# Recognition of an ArsR family regulator by a helical minibinder

The target is an ArsR family transcriptional regulator from Alphaproteobacteria. Its binding site is largely helical, a surface of leucine and phenylalanine side chains accompanied by charged residues and stretches of loop.

Target sequence: MDKTHALTAFSALSQPTRLDVFRLLLKAGETGMAAGEISDALGVRQNTMSANLSVLHQAGLVRNERQGRSIRYFADLDGTRGLLGFLLEDCCGGNPDLCQPLISKLACAC

The binder was a 78-residue miniprotein that faced this site with its first two helices and the loops following them.

Starting binder sequence: SNPFVELFKIILELLPEHGLPGQAKIVAKNYLKLLVEQGFIDEDDEGPDENARAARRIREAAETYDTAEDMIKYFENQ

In silico complex, binder last:
């Protein structure tokens, strides 16, 4: 994940409601949640929830799937893994002894 | 509680179980750097506001504990 994409993902999560949505979807795992279930769990209006899910989706942190007549939302693990990889890139940032094994093992650090 | 503490906890939970030594401390450092770069906290983080307090808690956790599990426990006891 490049820096611009990682910053977009970080910005999407730096708002309390969107963070709560993301946390719920991580906990739901492969089951996912419908938008209404998320709205009910967080006490947020449906139209506000749709906007927040759209921001998270465009940032690559949430995906959806149609399952029958409903749409279920999931944490997007590829986008999440990319953000984690970006956060781990600063291998030598102030503690070189901790970073040298990372550099050796992450020959193509993501 | 504070959304930056909660996000940090989620990030720690997602770190690989067999990751490199010190990875949680590296993530904490980079996370705090991003908070400064995005303007959510000042570099000195001594202010009384909620975000400055969150940054101090994250720094304290990273200075005190070596593993993500122990840092998460720190936040759950607060």
């Amino acid at each position: 994940m490049d820096k611009t994409h990682a910053l977009t993902a970080f910005s999407a999560l730096s708002q309390p409601t969107r963070l709560d949505v993301f946390r719920l979807l991580l906990k739901a795992g492969e089951t996912g949640m419908a938008a209404g279930e998320i709205s009910d769990a967080l006490g947020v209006r449906q139209n506000t929830m749709s906007a927040n899910l759209s921001v998270l989706h465009q940032a690559g942190l949430v995906r959806n799937e149609r399952q029958g007549r409903s749409i279920r939302y999931f944490a997007d693990l590829d986008g999440t893994r990319g953000l984690l990889g970006f956060l781990l890139e600063d291998c030598c940032g102030g503690n070189p002894d901790l970073c040298q094994p990372l550099i050796s093992k992450l020959a193509c650090a993501c | 509680s504070n959304p930056f503490v909660e996000l940090f906890k989620i990030i720690l939970e997602l770190l690989p179980e067999h990751g490199l030594p010190g990875q949680a401390k590296i993530v904490a450092k980079n996370y705090l750097k991003l908070l400064v770069e995005q303007g959510f906290i000042d570099e000195d983080d001594e202010g009384p506001d909620e975000n400055a307090r969150a940054a101090r808690r994250i720094r304290e956790a990273a200075e005190t504990y070596d593993t993500a599990e122990d840092m998460i426990k720190y936040f759950e006891n607060q």

All structures and outcomes were computed rather than measured, with each effect judged by comparing predicted interfaces. Every trial made a mutation in the running best, initially the starting design, and was assessed against that design.

## The first helix and the surroundings of target Arg23

Trial 1 made Ile10Val in the binder's first helix, and the modelled interface improved greatly. Isoleucine had rested against target Phe22 and Arg23. Valine, shorter by a methylene group, kept both partners and added target Leu19. The binder also shifted, bringing its Val27 against target Leu87. The smaller branched side chain probably let the helix settle more snugly. Val10 was carried forward.

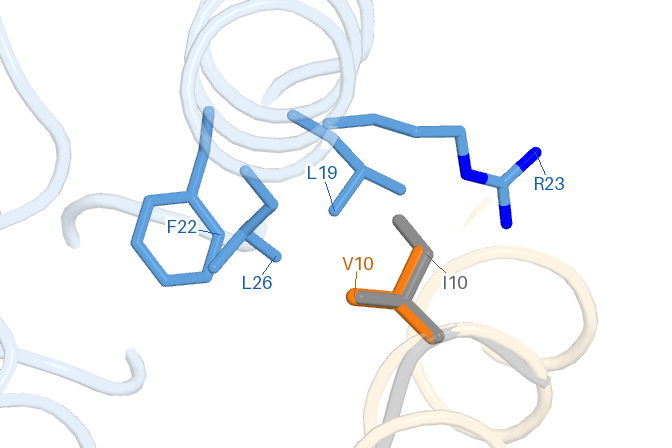
Ile10Val, with the old binder laid onto the new pose, showing the old side chain in gray, the new one in orange, and target Leu19, Phe22, Arg23 and Leu26 in blue. Each close-up shows one of several predicted models, with close polar atoms joined by dashes; the description keeps to bonds found in a majority of the models.

Trial 2 introduced Glu6Gln one turn earlier, and predicted affinity was lower. In the running best, the glutamate only grazed target Leu19 and Arg23, and glutamine did the same in a shifted pose. The two side chains are similar in size, so the loss of a negative charge near the arginine was a plausible cause. Glu6 stayed.

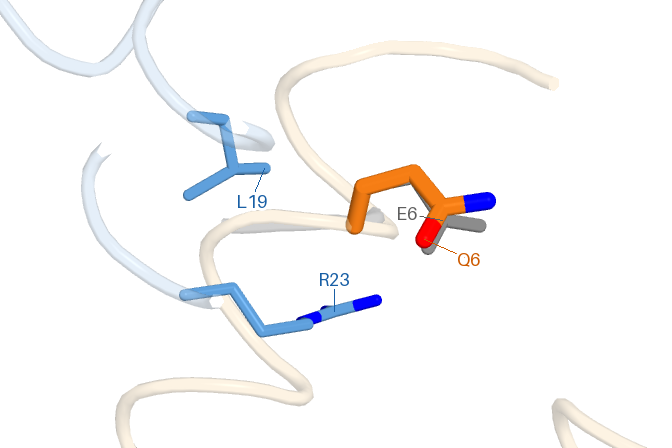
Glu6Gln beside target Leu19 and Arg23, with the old binder laid onto the new pose.

In trial 3, Lys9Asp, also in the first helix, gave a poorer predicted binder. Lysine had no lasting contact with the target, whereas aspartate formed a salt bridge with target Arg23. However, the binder moved, and although its Leu34 gained contact with target Leu7, its Val10 lost target Leu19 and Phe22. The new charge pair apparently did not repay the lost hydrophobic packing, and Lys9 was retained.

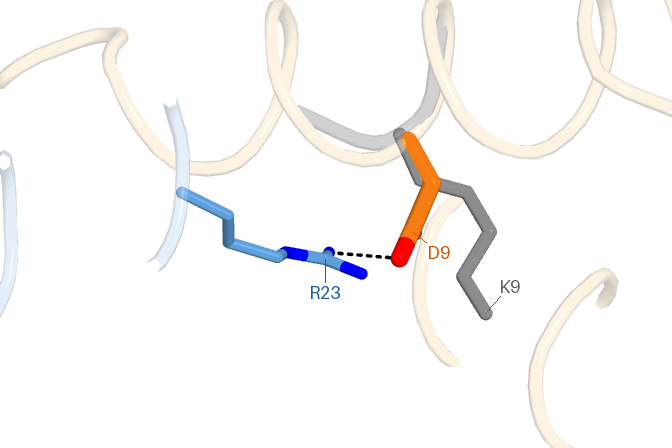
Lys9Asp and target Arg23, with the old binder superimposed on the new pose.

## The third helix, away from the site

Trial 4 placed Glu63Asp in the binder's third helix, and the variant underperformed in silico. Neither acid engaged the target, so although the pose changed, direct contacts did not explain the result. Aspartate's weaker preference for helices may have played a part. The mutation was dropped.

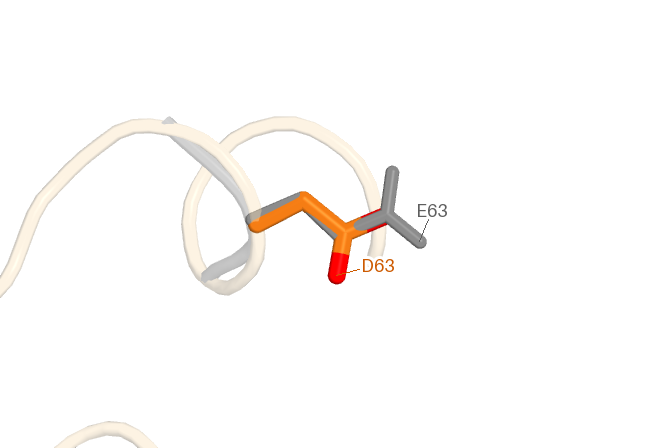
Glu63Asp, with the old binder laid onto the new pose and no target residue near enough to draw.

## Along the first helix

Trial 5 tested Leu7His in the binder, and the modelled interface deteriorated sharply. The leucine had nestled among target Phe10, Leu13 and Leu19. The histidine variant could not be placed reliably on the target, leaving its contacts unknown. A polar imidazole ring was presumably ill suited to this nonpolar patch, where it would have to shed water with little in return. The binder kept Leu7.

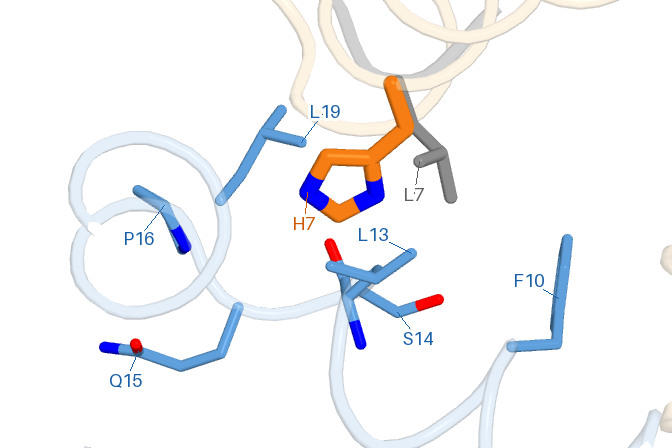
Leu7His, with the variant laid onto the earlier pose among target Phe10, Leu13, Ser14, Gln15, Pro16 and Leu19.

In trial 6, Phe4Tyr, near the start of the helix, was expected to enhance affinity. Phenylalanine had merely brushed target Ser14, while tyrosine lay against both Ser14 and Phe10 of the target. Tyrosine retains the aromatic ring and adds a polar hydroxyl, which may have suited a boundary between hydrophobic and polar surface. Tyr4 joined the running best.

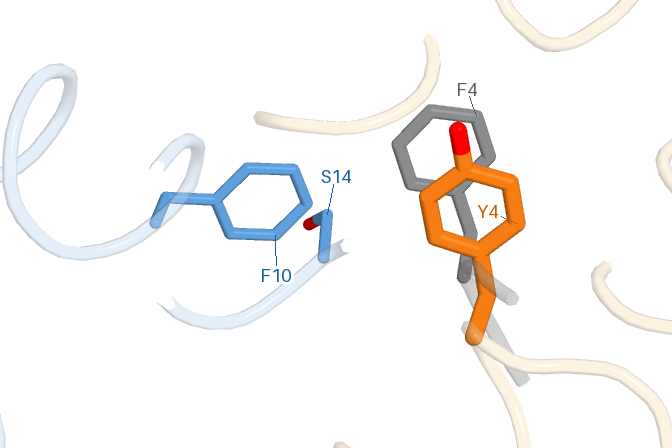
Phe4Tyr beside target Phe10 and Ser14.

Trial 7 made Glu17Ile toward the other end of the helix, and predicted affinity was much lower. Neither residue held a steady contact with the target. The binder nevertheless changed position, separating its Tyr4 from target Phe10, its Val10 from target Leu19 and its Leu14 from target Thr80. This loosening along the helix probably accounted for the decline, though the contacts did not reveal why the mutation caused it. Glu17 remained.

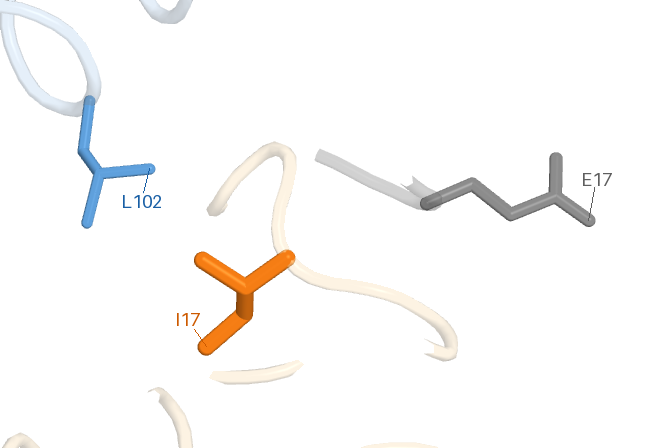
Glu17Ile and target Leu102, with the old binder overlaid on the new pose.

## The loop beside target Phe10

Trial 8 put Phe40Ile in the loop after the binder's second helix, and the variant outperformed the running best in silico by a wide margin. Both side chains leaned on target Phe10, so the contact changes lay elsewhere. Binder His18 gained target Leu84, binder Gln23 gained target Leu88, and binder Leu34 exchanged target Phe86 for target Leu7. Replacing the ring with a more compact hydrophobic group may have allowed other parts of the interface to close. Ile40 was carried forward.

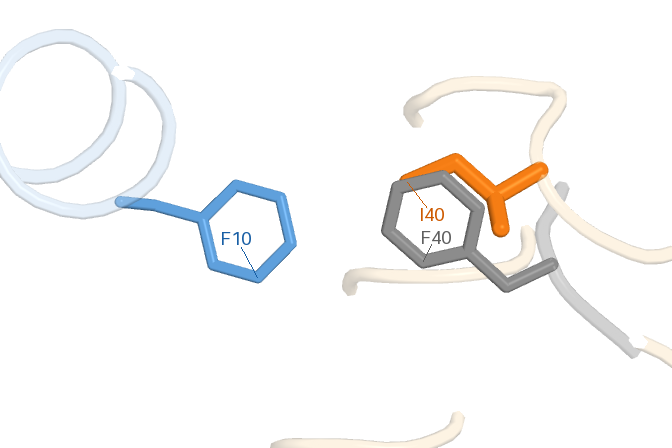
Phe40Ile next to target Phe10.

## The first helix around target Leu19

In trial 9, Glu6Trp produced a far poorer predicted binder. By this stage, binder Glu6 engaged target Arg23 through a salt bridge and a backbone hydrogen bond. With tryptophan, the prediction yielded no trustworthy arrangement of the complex. Like glutamine earlier, tryptophan removed the negative charge, and its bulk may explain the heavier penalty. Glu6 was again retained.

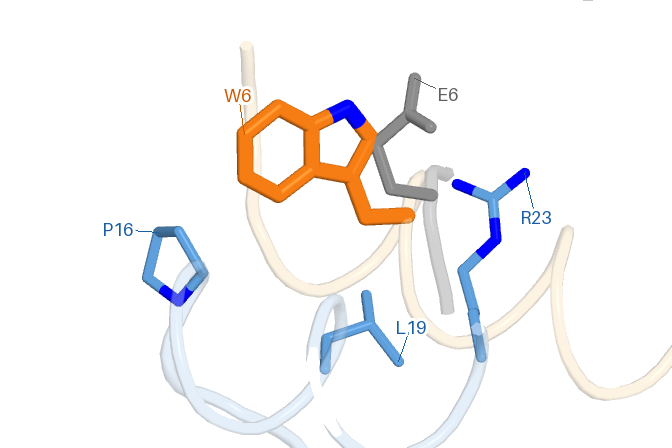
Glu6Trp with target Pro16, Leu19 and Arg23.

Trial 10 introduced Pro3Ile at the beginning of the helix, and predicted affinity was higher. Proline had made only glancing contact with target Ser14. Isoleucine spread across target Ser14, Gln15, Pro16 and Leu19, where a loop leads into a helix. Its projecting hydrocarbon side chain seemed to cover surface that the proline ring had left open in the preceding design. Ile3 entered the running best.

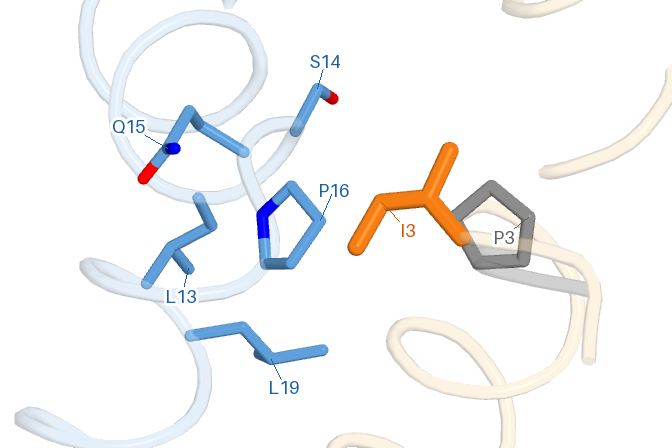
Pro3Ile with target Leu13, Ser14, Gln15, Pro16 and Leu19.

In trial 11, Val10Trp was expected to reduce affinity severely. Tryptophan kept valine's partners, target Leu19, Phe22 and Arg23, and extended to target Leu13 and Leu26, while binder Ile26 gained target Asp90. Yet binder Ile3 lost target Leu19, and binder Glu6 lost both its salt bridge and its hydrogen bond to target Arg23. The large indole apparently made its contacts at its neighbors' expense. Together with the isoleucine comparison, this suggested limited room at position 10, and valine stayed.

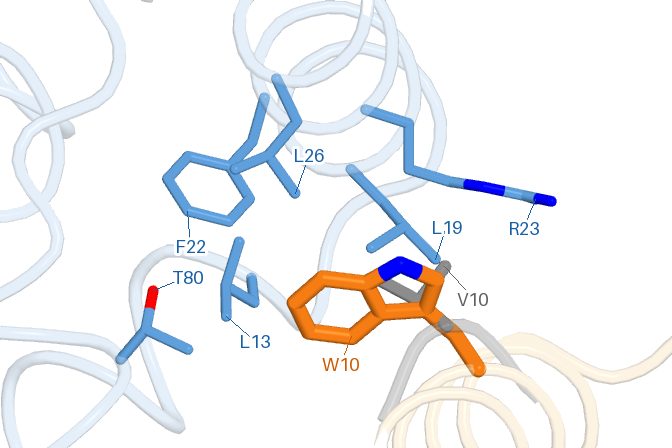
Val10Trp among target Leu13, Leu19, Phe22, Arg23, Leu26 and Thr80.

## The face of the second helix

Trial 12 made Asn30Lys in the binder's second helix, and predicted affinity was essentially unchanged. Asparagine had touched target Leu87 and hydrogen-bonded to its backbone. Lysine lay along target Phe86, Leu87, Glu89 and Asp90, forming salt bridges with the acids, and binder Ile26 gained target Leu88. The lost hydrogen bond and the cost of restraining a flexible, charged side chain may have offset these additions. Asn30 was kept.

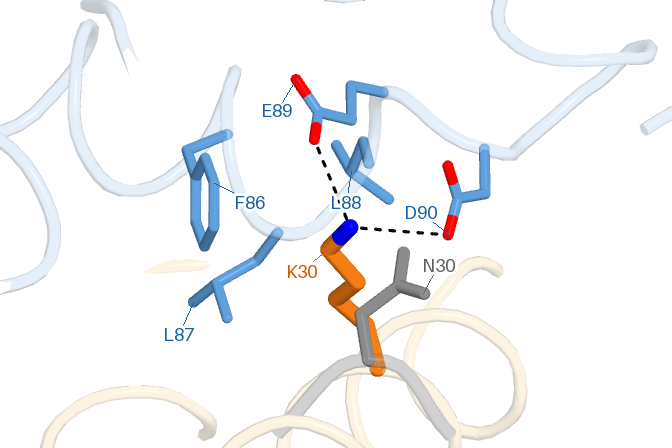
Asn30Lys alongside target Phe86, Leu87, Leu88, Glu89 and Asp90.

With Glu37Asp, near the end of that helix, trial 13 gave a comparable predicted binder. Glutamate had formed a salt bridge with target Lys3, whereas the shorter aspartate had no stable partner on the target. The bridge therefore seemed to contribute little, as is common for charge pairs that compete with water. The running best did not change.

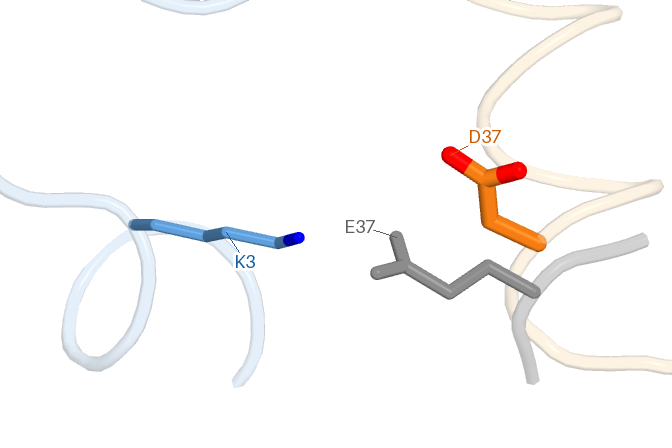
Glu37Asp and target Lys3.

Trial 14 tested Leu34Ile, and the modelled interface was about as good as before. Both isomers contacted target Leu7 and Phe10. Isoleucine also reached target Phe86, and binder Ile26 picked up target Leu88. Either aliphatic shape appeared sufficient to cover this patch, and the binder retained Leu34.

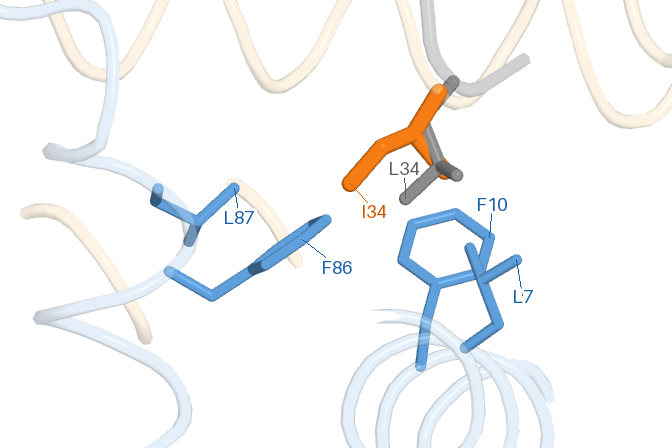
Leu34Ile with target Leu7, Phe10, Phe86 and Leu87.

In trial 15, Val27Phe, earlier in the second helix, performed on a par with the running best in silico. Valine had contacted target Leu87 and Leu88, but phenylalanine kept only Leu87 as the pose shifted. Binder Ile26 traded target Cys91 for Leu88, binder Lys29 met target Ile103, and binder Asn30 gained a hydrogen bond to the backbone of target Glu89. Meanwhile, binder Glu6 lost its hydrogen bond to target Arg23. Gains and losses seemingly balanced, and Val27 remained.

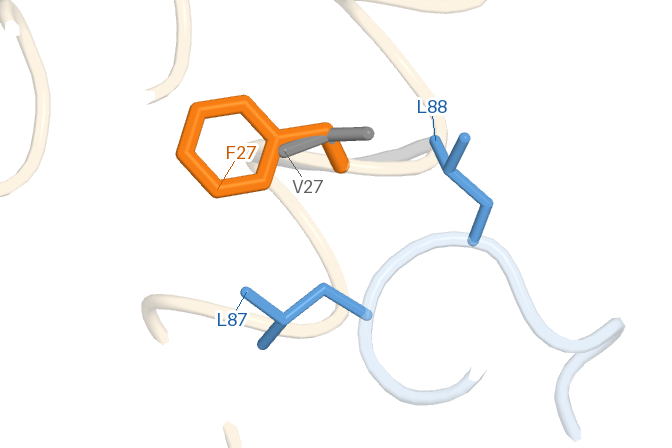
Val27Phe beside target Leu87 and Leu88, with the old binder laid onto the new pose.

## The rim and the outlying loops

Trial 16 placed Lys9Trp in the first helix, and predicted affinity held roughly level. Both side chains only skimmed target Arg23. Position 9 thus accepted a bulky ring, presumably because it faced mostly toward solvent. This suggested that the earlier aspartate result arose from introducing that acid more than from removing lysine. Tryptophan was not adopted.

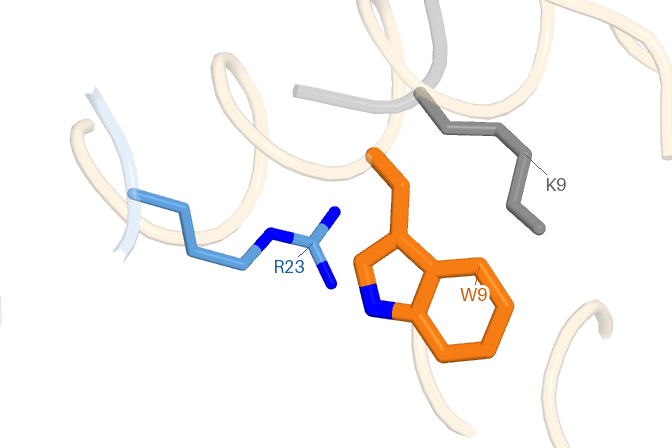
Lys9Trp near target Arg23.

Trial 17 made Thr67Ser in the loop after the binder's third helix, leaving the modelled interface neither better nor worse. Neither small hydroxyl-bearing residue had a persistent target contact. Binder Leu20 gained contact with target Leu88, without evident benefit, and Thr67 stayed.

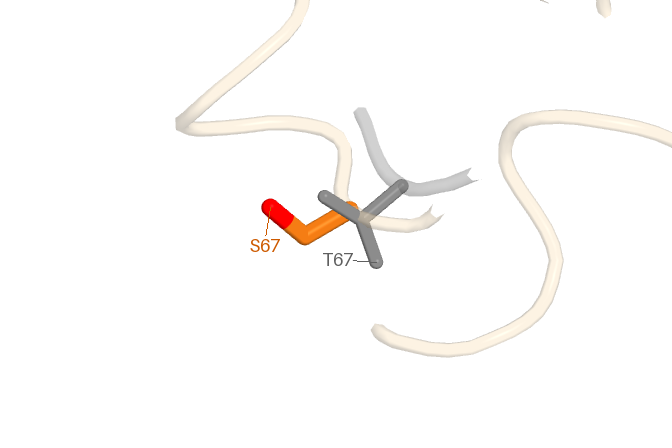
Thr67Ser, with no target residue close enough to be shown.

In trial 18, Gln23Arg, in the loop between the binder's first two helices, was expected to leave affinity much the same. Glutamine and arginine each rested on target Leu88. That contact probably relied on the methylene groups both possess, with the added charge finding no salt bridge on the target. The binder kept Gln23.

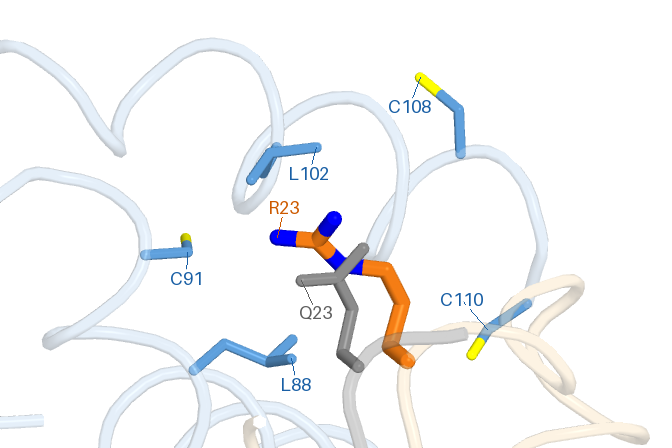
Gln23Arg with target Leu88, Cys91, Leu102, Cys108 and Cys110.

Trial 19 introduced Lys29Thr in the second helix, and the variant roughly matched the running best in silico. Lysine had scarcely reached target Asp90, and threonine made no regular contact, while binder Ile26 gained target Leu88. So marginal an approach between opposite charges was apparently dispensable. The mutation was not carried forward.

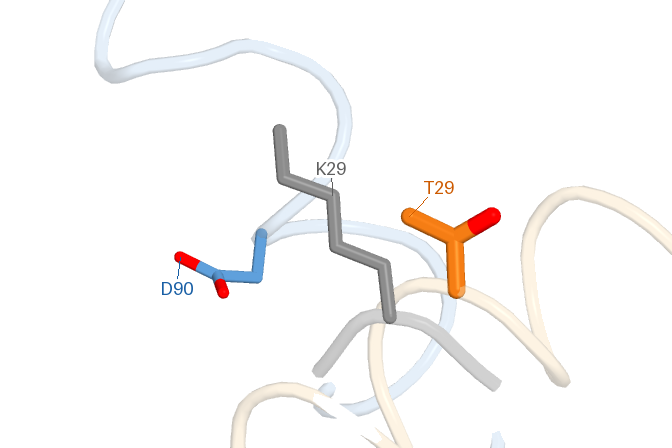
Lys29Thr and target Asp90.

## The interface as a whole

The best design overall was the variant from trial 10, carrying Pro3Ile/Phe4Tyr/Ile10Val/Phe40Ile. It was a far better predicted binder than the starting design, and its interface was modelled with confidence.

Final binder sequence: SNIYVELFKVILELLPEHGLPGQAKIVAKNYLKLLVEQGIIDEDDEGPDENARAARRIREAAETYDTAEDMIKYFENQ

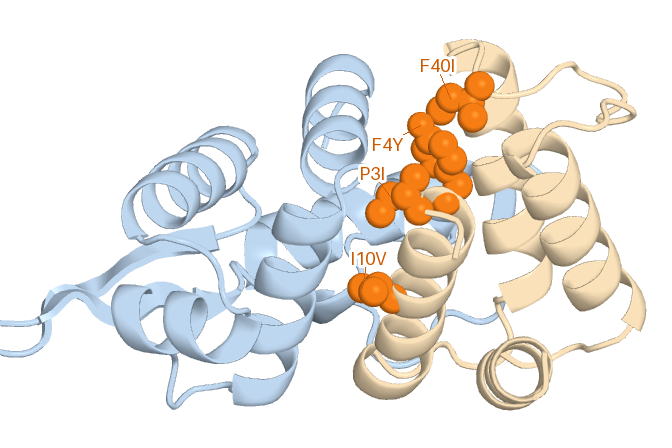
The whole final complex, with the target in pale blue, the binder in pale orange and the side chains that differ from the start as orange spheres.

The predictions favored a closely fitted hydrophobic face on the binder's first helix. This meant isoleucine at position 3 against target Ser14 to Pro16 and Leu19, tyrosine at position 4 beside target Phe10, and leucine at position 7 among target Phe10, Leu13 and Leu19. Position 10 did best with a small valine, and position 6 with a glutamate able to pair with target Arg23.

Target Phe10 was further surrounded by binder Tyr31, Leu34, Leu35 and Ile40. The predictions strongly preferred isoleucine to phenylalanine at position 40, and accepted leucine or isoleucine at 34. Binder Ile11, Leu14, Leu20 and Val27 covered other leucines of the target, though of these only position 27 was varied, and it tolerated phenylalanine.

The predictions argued against histidine at binder position 7, extra bulk at 10, removal of the acid at 6 and aspartate at 9. They also disfavored Glu17Ile and Glu63Asp, so positions without target contacts were not automatically free to change. Additional salt bridges brought no predicted gain in the variants that made them. Above all, the modelled target favored side chains that fitted their own patch while leaving the first helix seated against it.